The target is a MaoC like domain-containing protein from Marinobacter.

Target sequence: MTESSIPCEQAFILSQEDFDRFARLSGDHNPIHVDPEFSARTSFGRTVSHGMLLFSVVRSLLAQSWPRSVLKSQSLMFPAPAYAGDTLELVIEETGREGRTLTLTTTITRPDGETCLAGQCELQLSEEEV

Starting antibody Fv, numbered sequentially along its heavy (H:) and light (L:) chains: VH: QVQLQQSGPGLVKPSGTLSLTCAVSGASFSFFEEYSWVRQSPGRGLEWIGGIFTSGNAYYSPSLKSRVTMSVDQPKNQFSLHLTSVTAADTAVYYCARIVGPNWYWGQGTLVTVSS VL: DIQLTQSPSSLSVSVGDRVTITCRASQAIYKNLAWYQQKPGKAPKLLLYAASNLQSGVPSRFSGSGSGTDFTLTISSLQPEDFATYYCQHSGYYFFFGGGTKVEIK

The predicted pose of the binder on its target:
């Protein structure tokens, strides 16, 4: 018998326009993010997202799901690239809870099942969120 | 309703510095909003100069990068353009704008003439 | 650096005419192209974005098409208020405008 909590889930698409705006915002305009012709000549073949842009989507869903929590820790890995126009899926799953401390995994996957963001975080919940 | 009000001198001497300010009202000057300067002349049409976020992070047209700077005054809800070493070729109507996705909210325009 | 070449540079037309304006990008820009209308003494006004999406409040006689390098703005039946200059614009890491197309009364 296994019964897990219902995870927070969000399907989303990042466009080339999203990559370009994030490059302008962050100052990171490496051509692998913003130049489709350059990227076509790389092993990626297509433009790829900034890792921090992917993390911004994670933070958005955490803030929506636990609006009064405080992020205590976060680890991140970016095993595979995320491409413009692909439908990505963010899944947040609880892996532990002790008092008001919530431990979660945060994972973004591509349509082919490859992981483009793998992370773990701890949230300090408010009393209203327990 | 967002409004952009431009100010600054309309006449600048050659080799001087063109300075314009854009005041934003009708919306909070929130963190990470995106603004721009564009100029228009009969010979070049519309020409994008550069952009700036309310955080102060700026990016410039490659053709003007060496002569242009932009800044934000968050408490005053204002952002500014400075273009150095001007010549007659810099005579144009200058517009500030707020960028919201594909839609740009434009200021009224300021004619700046570079002349002795 | 992306260059946008509009043609024609000007048109002489009559009310009711079908108007076609083209914009060619120096490299592929997928659908990241907008069309603006500008009347004398006024700031540009957005008509279409993402090549073919009509901005709210813009009459349905305006339409856009294209992908890659070649884009078209069409006015199906020109109205008196449509005499203006039209610009294409690309939004990437930088922003680029076409040279404009002036639509004048014949």
């Amino acid at each position: 018998m296994t019964e897990s909590s219902i995870p927070c889930e969000q399907a989303f698409i990042l466009s080339q326009e999203d990559f370009d705006r994030f490059a302008r915002l962050s100052g990171d305009h490496n051509p692998i993010h913003v130049d489709p012709e350059f990227s076509a000549r790389t092993s990626f073949g297509r433009t790829v997202s900034h890792g921090m842009l992917l993390f911004s989507v994670v933070r958005s869903l955490l803030a929506q799901s636990w609006p009064r929590s405080v992020l205590k820790s976060q680890s991140l890995m970016f095993p595979a690239p995320a491409y413009a126009g692909d439908t990505l899926e963010l899944v947040i799953e609880e892996t532990g809870r002790e008092g008001r401390t919530l431990t979660l995994t945060t994972t973004i996957t591509r349509p082919d099942g490859e992981t483009c963001l793998a992370g773990q975080c701890e949230l300090q919940l408010s009393e209203e969120e327990v | 309703q967002v409004q952009l009000q431009q100010s600054g001198p309309g006449l600048v001497k050659p080799s001087g510095t063109l300075s314009l300010t854009c005041a934003v009202s009708g919306a909070s000057f929130s963190f990470f909003e995106e603004y721009s300067w564009v100029r228009q002349s009969p010979g070049r049409g519309l020409e994008w100069i550069g952009g700036i976020f309310t955080s102060g992070n700026a990016y410039y047209s490659p053709s003007l990068k060496s002569r242009v700077t932009m800044s934000v005054d968050q408490p005053k809800n204002q952002f500014s353009l400075h273009l150095t070493s001007v010549t007659a070729a810099d005579t144009a109507v200058y517009y500030c704008a707020r960028i919201v996705g594909p839609n740009w909210y434009w200021g009224q325009g300021t004619l700046v003439t570079v002349s002795s | 650096d992306i260059q946008l070449t509009q043609s024609p540079s000007s048109l002489s037309v009559s009310v009711g005419d079908r108007v076609t304006i083209t914009c060619r990008a120096s490299q592929a820009i997928y659908k990241n192209l907008a069309w603006y209308q500008q009347k004398p003494g006024k700031a540009p006004k957005l008509l279409l974005y993402a090549a073919s999406n009509l901005q709210s409040g813009v009459p349905s006689r305006f339409s856009g098409s294209g992908s890659g390098t070649d884009f078209t703005l069409t006015i199906s039946s020109l109205q008196p208020e449509d005499f203006a200059t039209y610009y294409c614009q690309h939004s990437g890491y930088y922003f680029f405008f076409g040279g404009g197309t002036k639509v004048e009364i014949k």

All structures and binding outcomes here come from prediction, and none has been measured.

The first variant swaps H:Phe32 to Met in CDR-H1, where the phenylalanine rests against target Leu25 and its backbone hydrogen-bonds to target Arg21. Predicted binding is stronger, and the variant becomes the running best. Methionine keeps the same contacts, so they do not explain the gain.

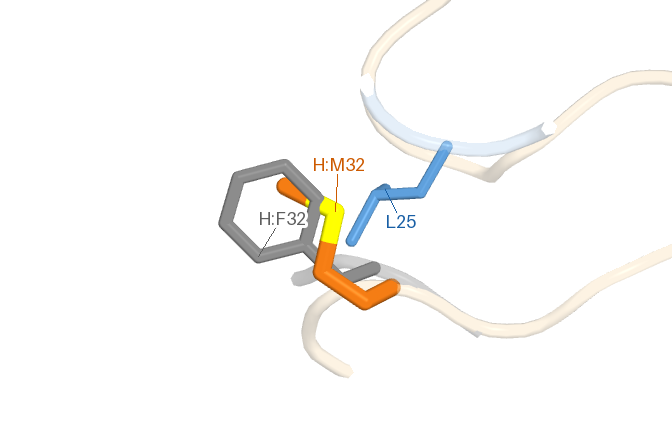
H:Phe32 to Met beside target Leu25, with the old side chain in gray, the new one in orange and the target in blue. Throughout, dashed lines are the polar contacts of just the one model drawn; only those that persist from model to model count as bonds in the text.

In CDR-H3, H:Gly101 to Arg alters a residue with no steady contact with the target. The swap is expected to reduce affinity sharply and is set aside. No reliable bound arrangement emerges, leaving the cause uncertain. The loop may need the flexibility of glycine, or it may not tolerate a large positive side chain near target Arg21.

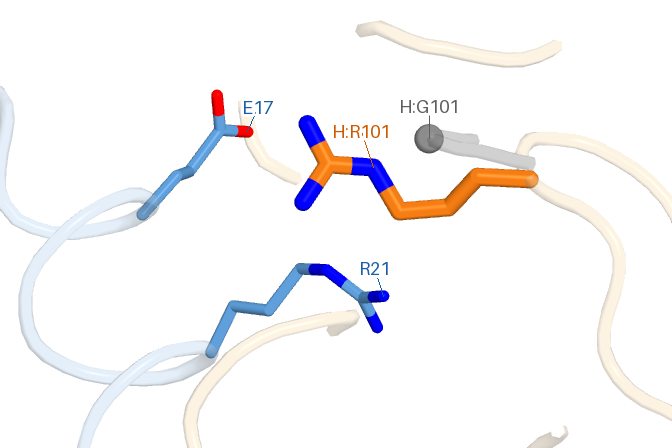
H:Gly101 to Arg, shown with target Glu17 and Arg21.

The next swap is L:Phe95 to Leu in CDR-L3, whose ring lies against target Arg24. The modelled interaction gets weaker, so phenylalanine stays. Leucine still touches that arginine, and L:Asn32 gains a hydrogen bond to target Asp20. The loss plausibly reflects the missing aromatic face, which can attract an arginine's flat, charged guanidinium group in a way that leucine cannot.

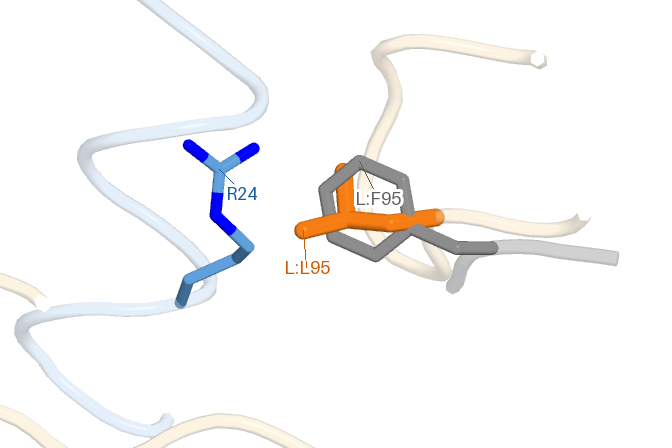
L:Phe95 to Leu next to target Arg24.

H:Phe53 to Thr replaces a CDR-H2 ring that sits against target Arg21, Arg24 and Leu25. Predicted binding is far weaker, and the running best stands. The antibody can no longer be placed on the target with confidence. A small polar residue probably cannot cover the surface formed by the leucine and the long arginine side chains.

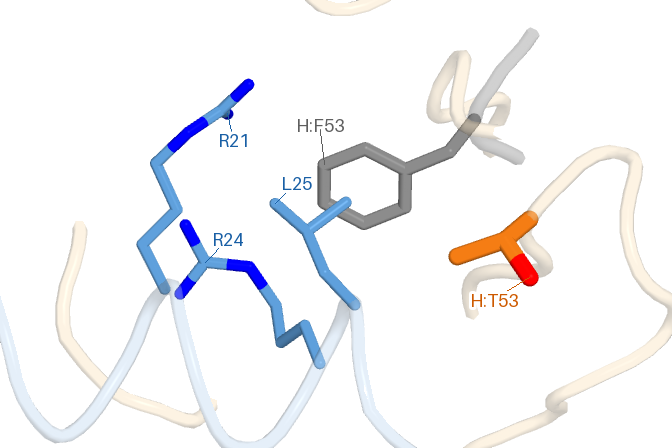
H:Phe53 to Thr with target Arg21, Arg24 and Leu25.

In the same loop, H:Asn57 to Arg changes a residue that hydrogen-bonds to the backbone of target Arg24 and Leu25. This swap is expected to enhance affinity and joins H:Met32 in the running best. Arginine preserves those bonds and also leans against target Leu25, while L:Tyr30 gains a hydrogen bond to the backbone of target Thr47. The longer side chain may help by adding contact surface while still donating hydrogen bonds to backbone carbonyls.

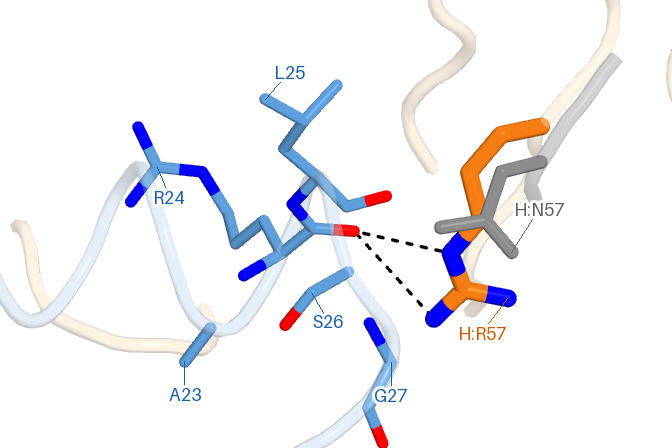
H:Asn57 to Arg alongside the target stretch from Ala23 to Gly27.

L:Gln27 to Asn shortens a CDR-L1 side chain that hydrogen-bonds to target Asp35. Predicted binding is essentially unchanged, and glutamine is retained. Asparagine gives up the bond and touches target Glu37, suggesting that this particular hydrogen bond contributes little.

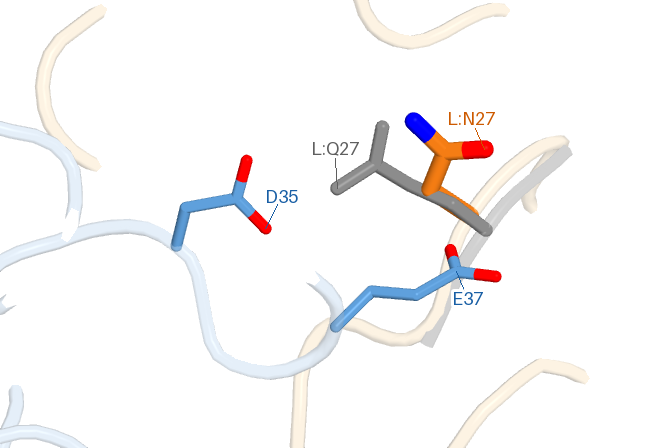
L:Gln27 to Asn near target Asp35 and Glu37.

Another variant swaps H:Glu33 to Asp at a CDR-H1 position that makes no consistent target contact. The modelled interaction stays about the same, and the swap is not carried forward. Aspartate also fails to engage the target, so shortening the side chain while keeping its charge presumably disturbs little.

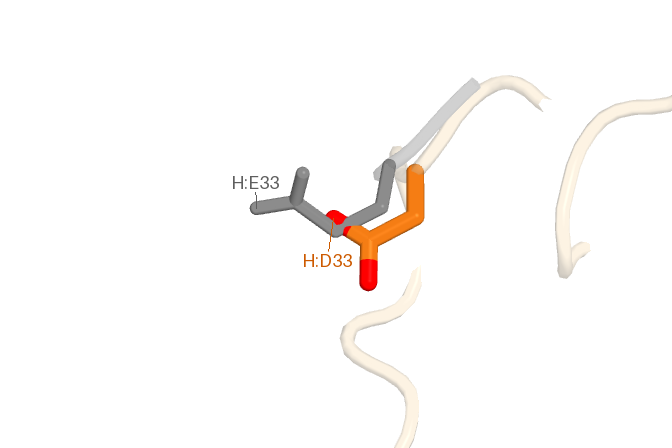
H:Glu33 to Asp, with no target residue close enough to be drawn.

In CDR-L3, L:Tyr93 to Asp replaces a ring that lies against target Ala23, Arg24 and His29. The modelled interaction gets stronger, making this variant the running best. Aspartate hydrogen-bonds to target His29 and nestles against it and target Val34. Elsewhere, L:Asn32 gains a hydrogen bond to target Asp20 and L:Tyr94 meets target His29, although H:Arg57 loses its bond to the backbone of target Arg24. A compact carboxylate may suit the histidine while letting neighbouring residues settle against the target.

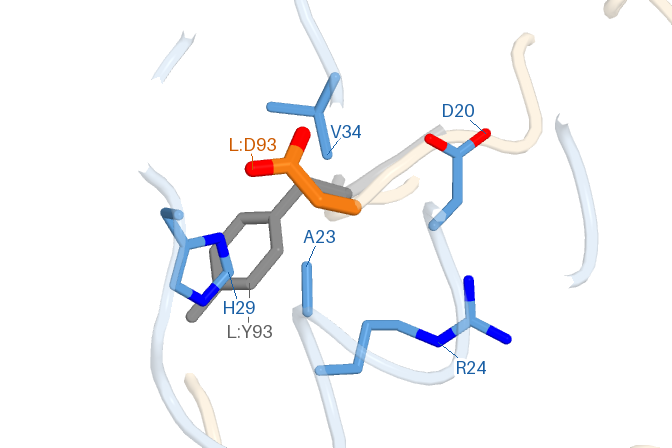
L:Tyr93 to Asp among target Asp20, Ala23, Arg24, His29 and Val34.

H:Glu34 to Tyr exchanges the CDR-H1 residue that forms salt bridges with target Arg21 and Arg24. A large drop in affinity is predicted, and glutamate is kept. The variant has no dependable docked structure from which to read contacts. The likely explanation is that a bulky, neutral ring cannot balance the arginines' positive charge.

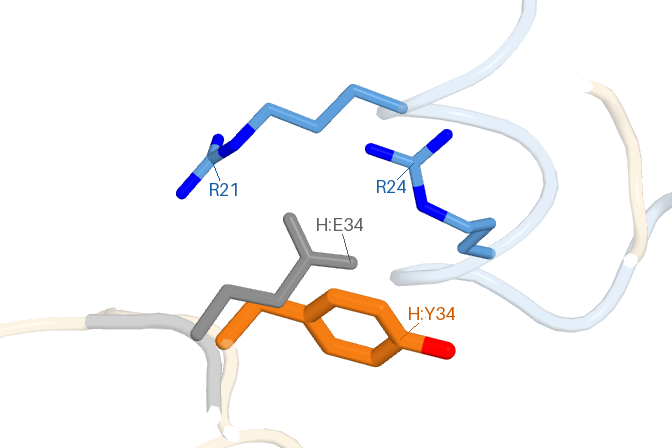
H:Glu34 to Tyr laid onto the earlier design's pose, with target Arg21 and Arg24.

H:Met32 to Phe restores the starting residue where methionine touches target Leu25 and bonds through its backbone to target Arg21. Predicted binding holds roughly level, and methionine remains in the running best. Phenylalanine makes the same contacts. The earlier advantage of methionine does not reappear, so it may depend on the surrounding sequence.

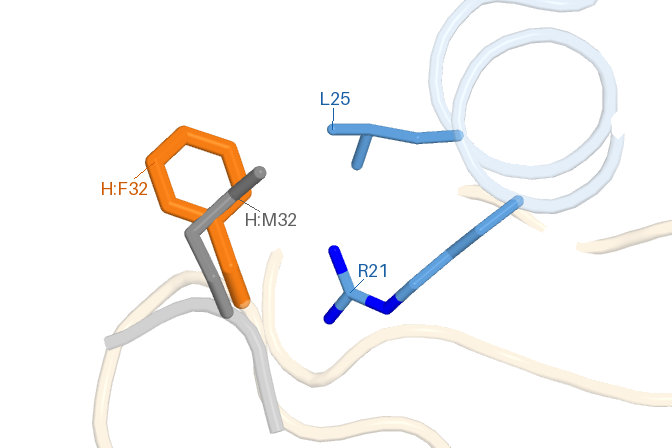
H:Met32 to Phe beside target Arg21 and Leu25.

L:Phe95 to Leu is tried again, now alongside H:Arg57 and L:Asp93, with the ring still resting on target Arg24. Predicted binding is weaker, and the swap is dropped. Leucine keeps that contact, and H:Arg57 regains its bond to the same arginine's backbone. However, L:Gln27 loses its bond to target Asp35, L:Asp93 leaves target Val34, and L:Tyr94 leaves target His29. A setback in both sequence backgrounds supports a preference for an aromatic ring here.

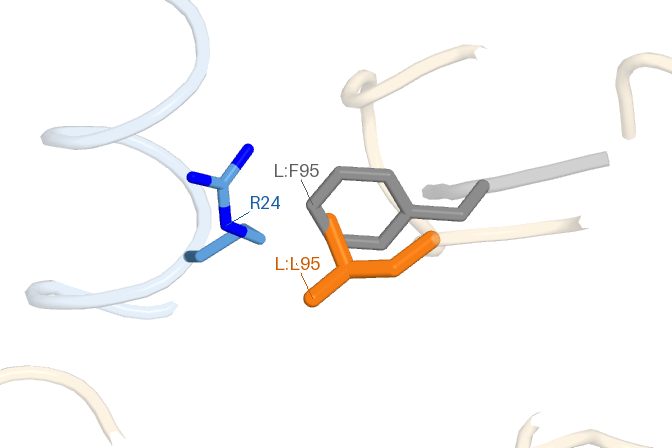
L:Phe95 to Leu in the updated design, with target Arg24.

H:Phe53 to Leu puts an aliphatic side chain in place of the ring that covers target Arg21, Arg24 and Leu25. The modelled interaction gets much weaker, and phenylalanine is retained. As with threonine, no trustworthy placement on the target is found. Hydrophobicity alone therefore seems insufficient, and the ring's breadth or its attraction to arginine probably matters.

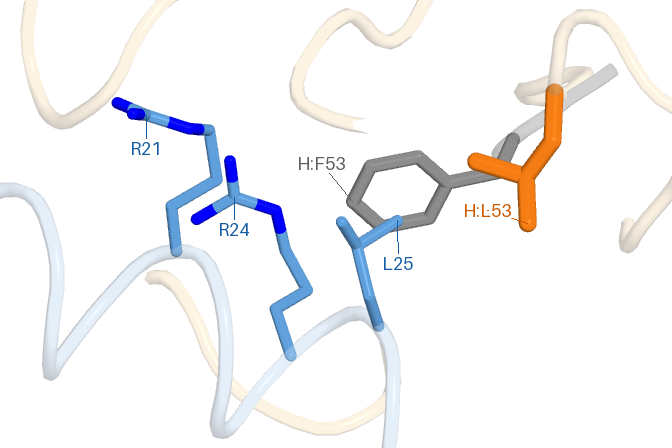
H:Phe53 to Leu with target Arg21, Arg24 and Leu25.

L:Asp93 to Gly removes the side chain that hydrogen-bonds to target His29 and touches target Val34. This is expected to reduce affinity greatly, so aspartate stays. Glycine only grazes target Asp20, Arg24 and His29. The bond from L:Asn32 to target Asp20 disappears, as does the contact between L:Tyr94 and target His29. Aspartate thus appears to contribute interactions of its own, beyond simply being smaller than tyrosine.

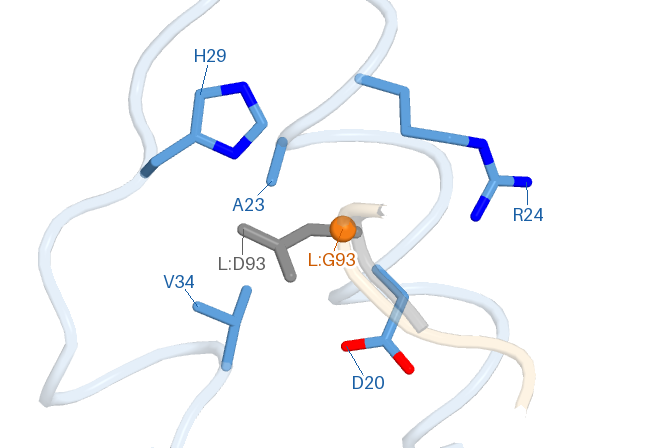
L:Asp93 to Gly among target Asp20, Ala23, Arg24, His29 and Val34.

With H:Glu34 to Gln, an amide replaces the carboxylate paired with target Arg21 and Arg24. Predicted binding is much weaker, leaving the running best as it is. The complex cannot be modelled with confidence. Because glutamine is nearly the same size as glutamate, this result and the tyrosine variant together point to negative charge as the feature that matters.

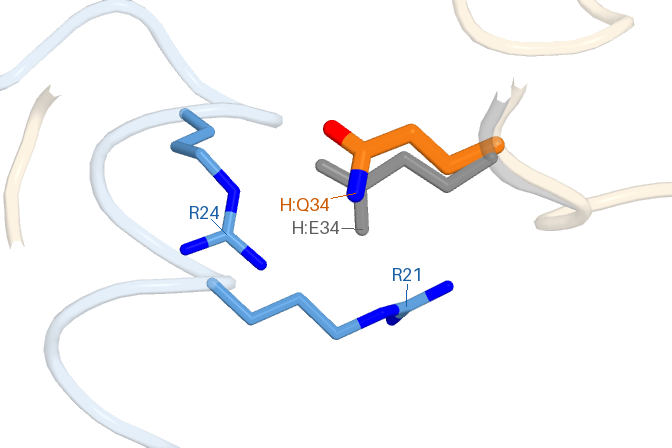
H:Glu34 to Gln next to target Arg21 and Arg24.

In CDR-H2, H:Tyr59 to Asn changes a residue that both lies against target Arg24 and hydrogen-bonds to it. The modelled interaction weakens greatly, and the swap is discarded. Asparagine still touches the arginine but bonds to its backbone. Meanwhile, H:Arg57 loses its bond to the backbone of target Leu25, L:Gln27 loses its bond to target Asp35, and L:Tyr94 parts from target His29. The reach of tyrosine may help hold both chains in position.

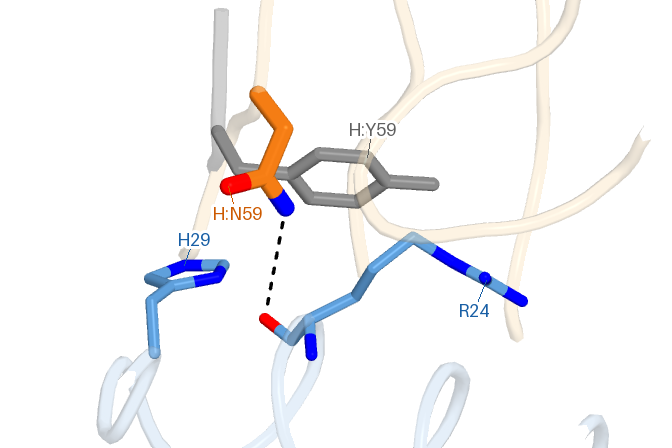
H:Tyr59 to Asn near target Arg24 and His29.

L:Gly92 to Lys adds a side chain at a CDR-L3 position whose backbone hydrogen-bonds to target Arg24. Affinity is expected to fall steeply, and glycine is kept. Lysine lacks that bond and only brushes target Val34 and Asp35. Also lost are the bond from L:Gln27 to target Asp35 and the contacts of L:Tyr30 with target Gln16 and L:Asp93 with target Val34. A long, positive side chain probably prevents the loop from approaching the arginine closely.

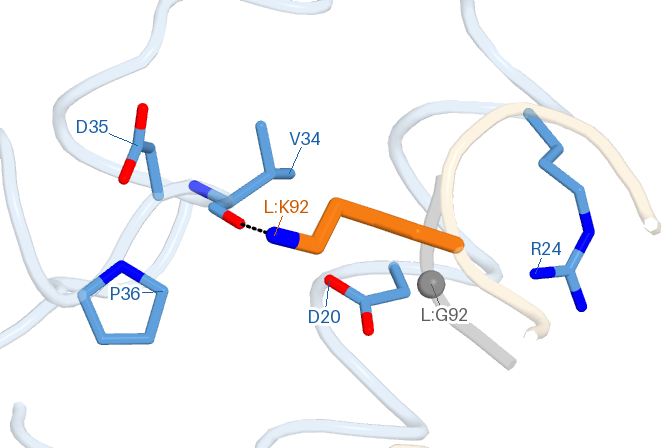
L:Gly92 to Lys with target Asp20, Arg24, Val34, Asp35 and Pro36.

The best design overall carries H:Phe32 to Met, H:Asn57 to Arg and L:Tyr93 to Asp. Its predicted binding is far stronger than that of the starting antibody, although confidence in the modelled interface is only moderate.

Final sequence: VH: QVQLQQSGPGLVKPSGTLSLTCAVSGASFSFMEEYSWVRQSPGRGLEWIGGIFTSGRAYYSPSLKSRVTMSVDQPKNQFSLHLTSVTAADTAVYYCARIVGPNWYWGQGTLVTVSS VL: DIQLTQSPSSLSVSVGDRVTITCRASQAIYKNLAWYQQKPGKAPKLLLYAASNLQSGVPSRFSGSGSGTDFTLTISSLQPEDFATYYCQHSGDYFFFGGGTKVEIK

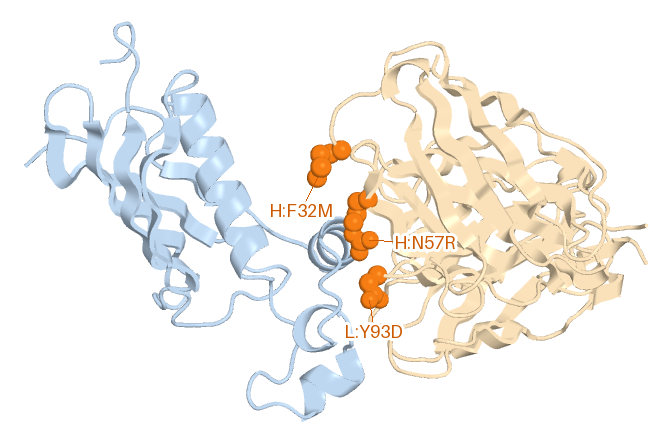
The whole final complex, with the target in pale blue, the antibody in pale orange and the side chains that differ from the start as orange spheres.

Against this target, the predictions favor a binder built around the helical patch of target Arg21, Arg24 and Leu25. They call for a negative charge at H:Glu34 to pair with the arginines, aromatic rings at H:Phe53, H:Tyr59 and L:Phe95 to lie against target Arg24, and a glycine, L:Gly92, whose backbone can reach that same residue. Beside target Leu25, the long hydrogen-bond donor H:Arg57 is preferred to asparagine, while H:Met32 and H:Phe32 serve about equally in the final background. Facing target His29 and Val34, the short, acidic L:Asp93 is favored over both tyrosine and glycine.

Conservative swaps at L:Gln27 and H:Glu33 make little predicted difference. The changes to avoid, by these predictions, are neutralizing H:Glu34, trading the aromatic rings around target Arg24 for smaller polar or aliphatic side chains, stripping the side chain from L:Asp93, and putting long, positive residues in place of H:Gly101 or L:Gly92.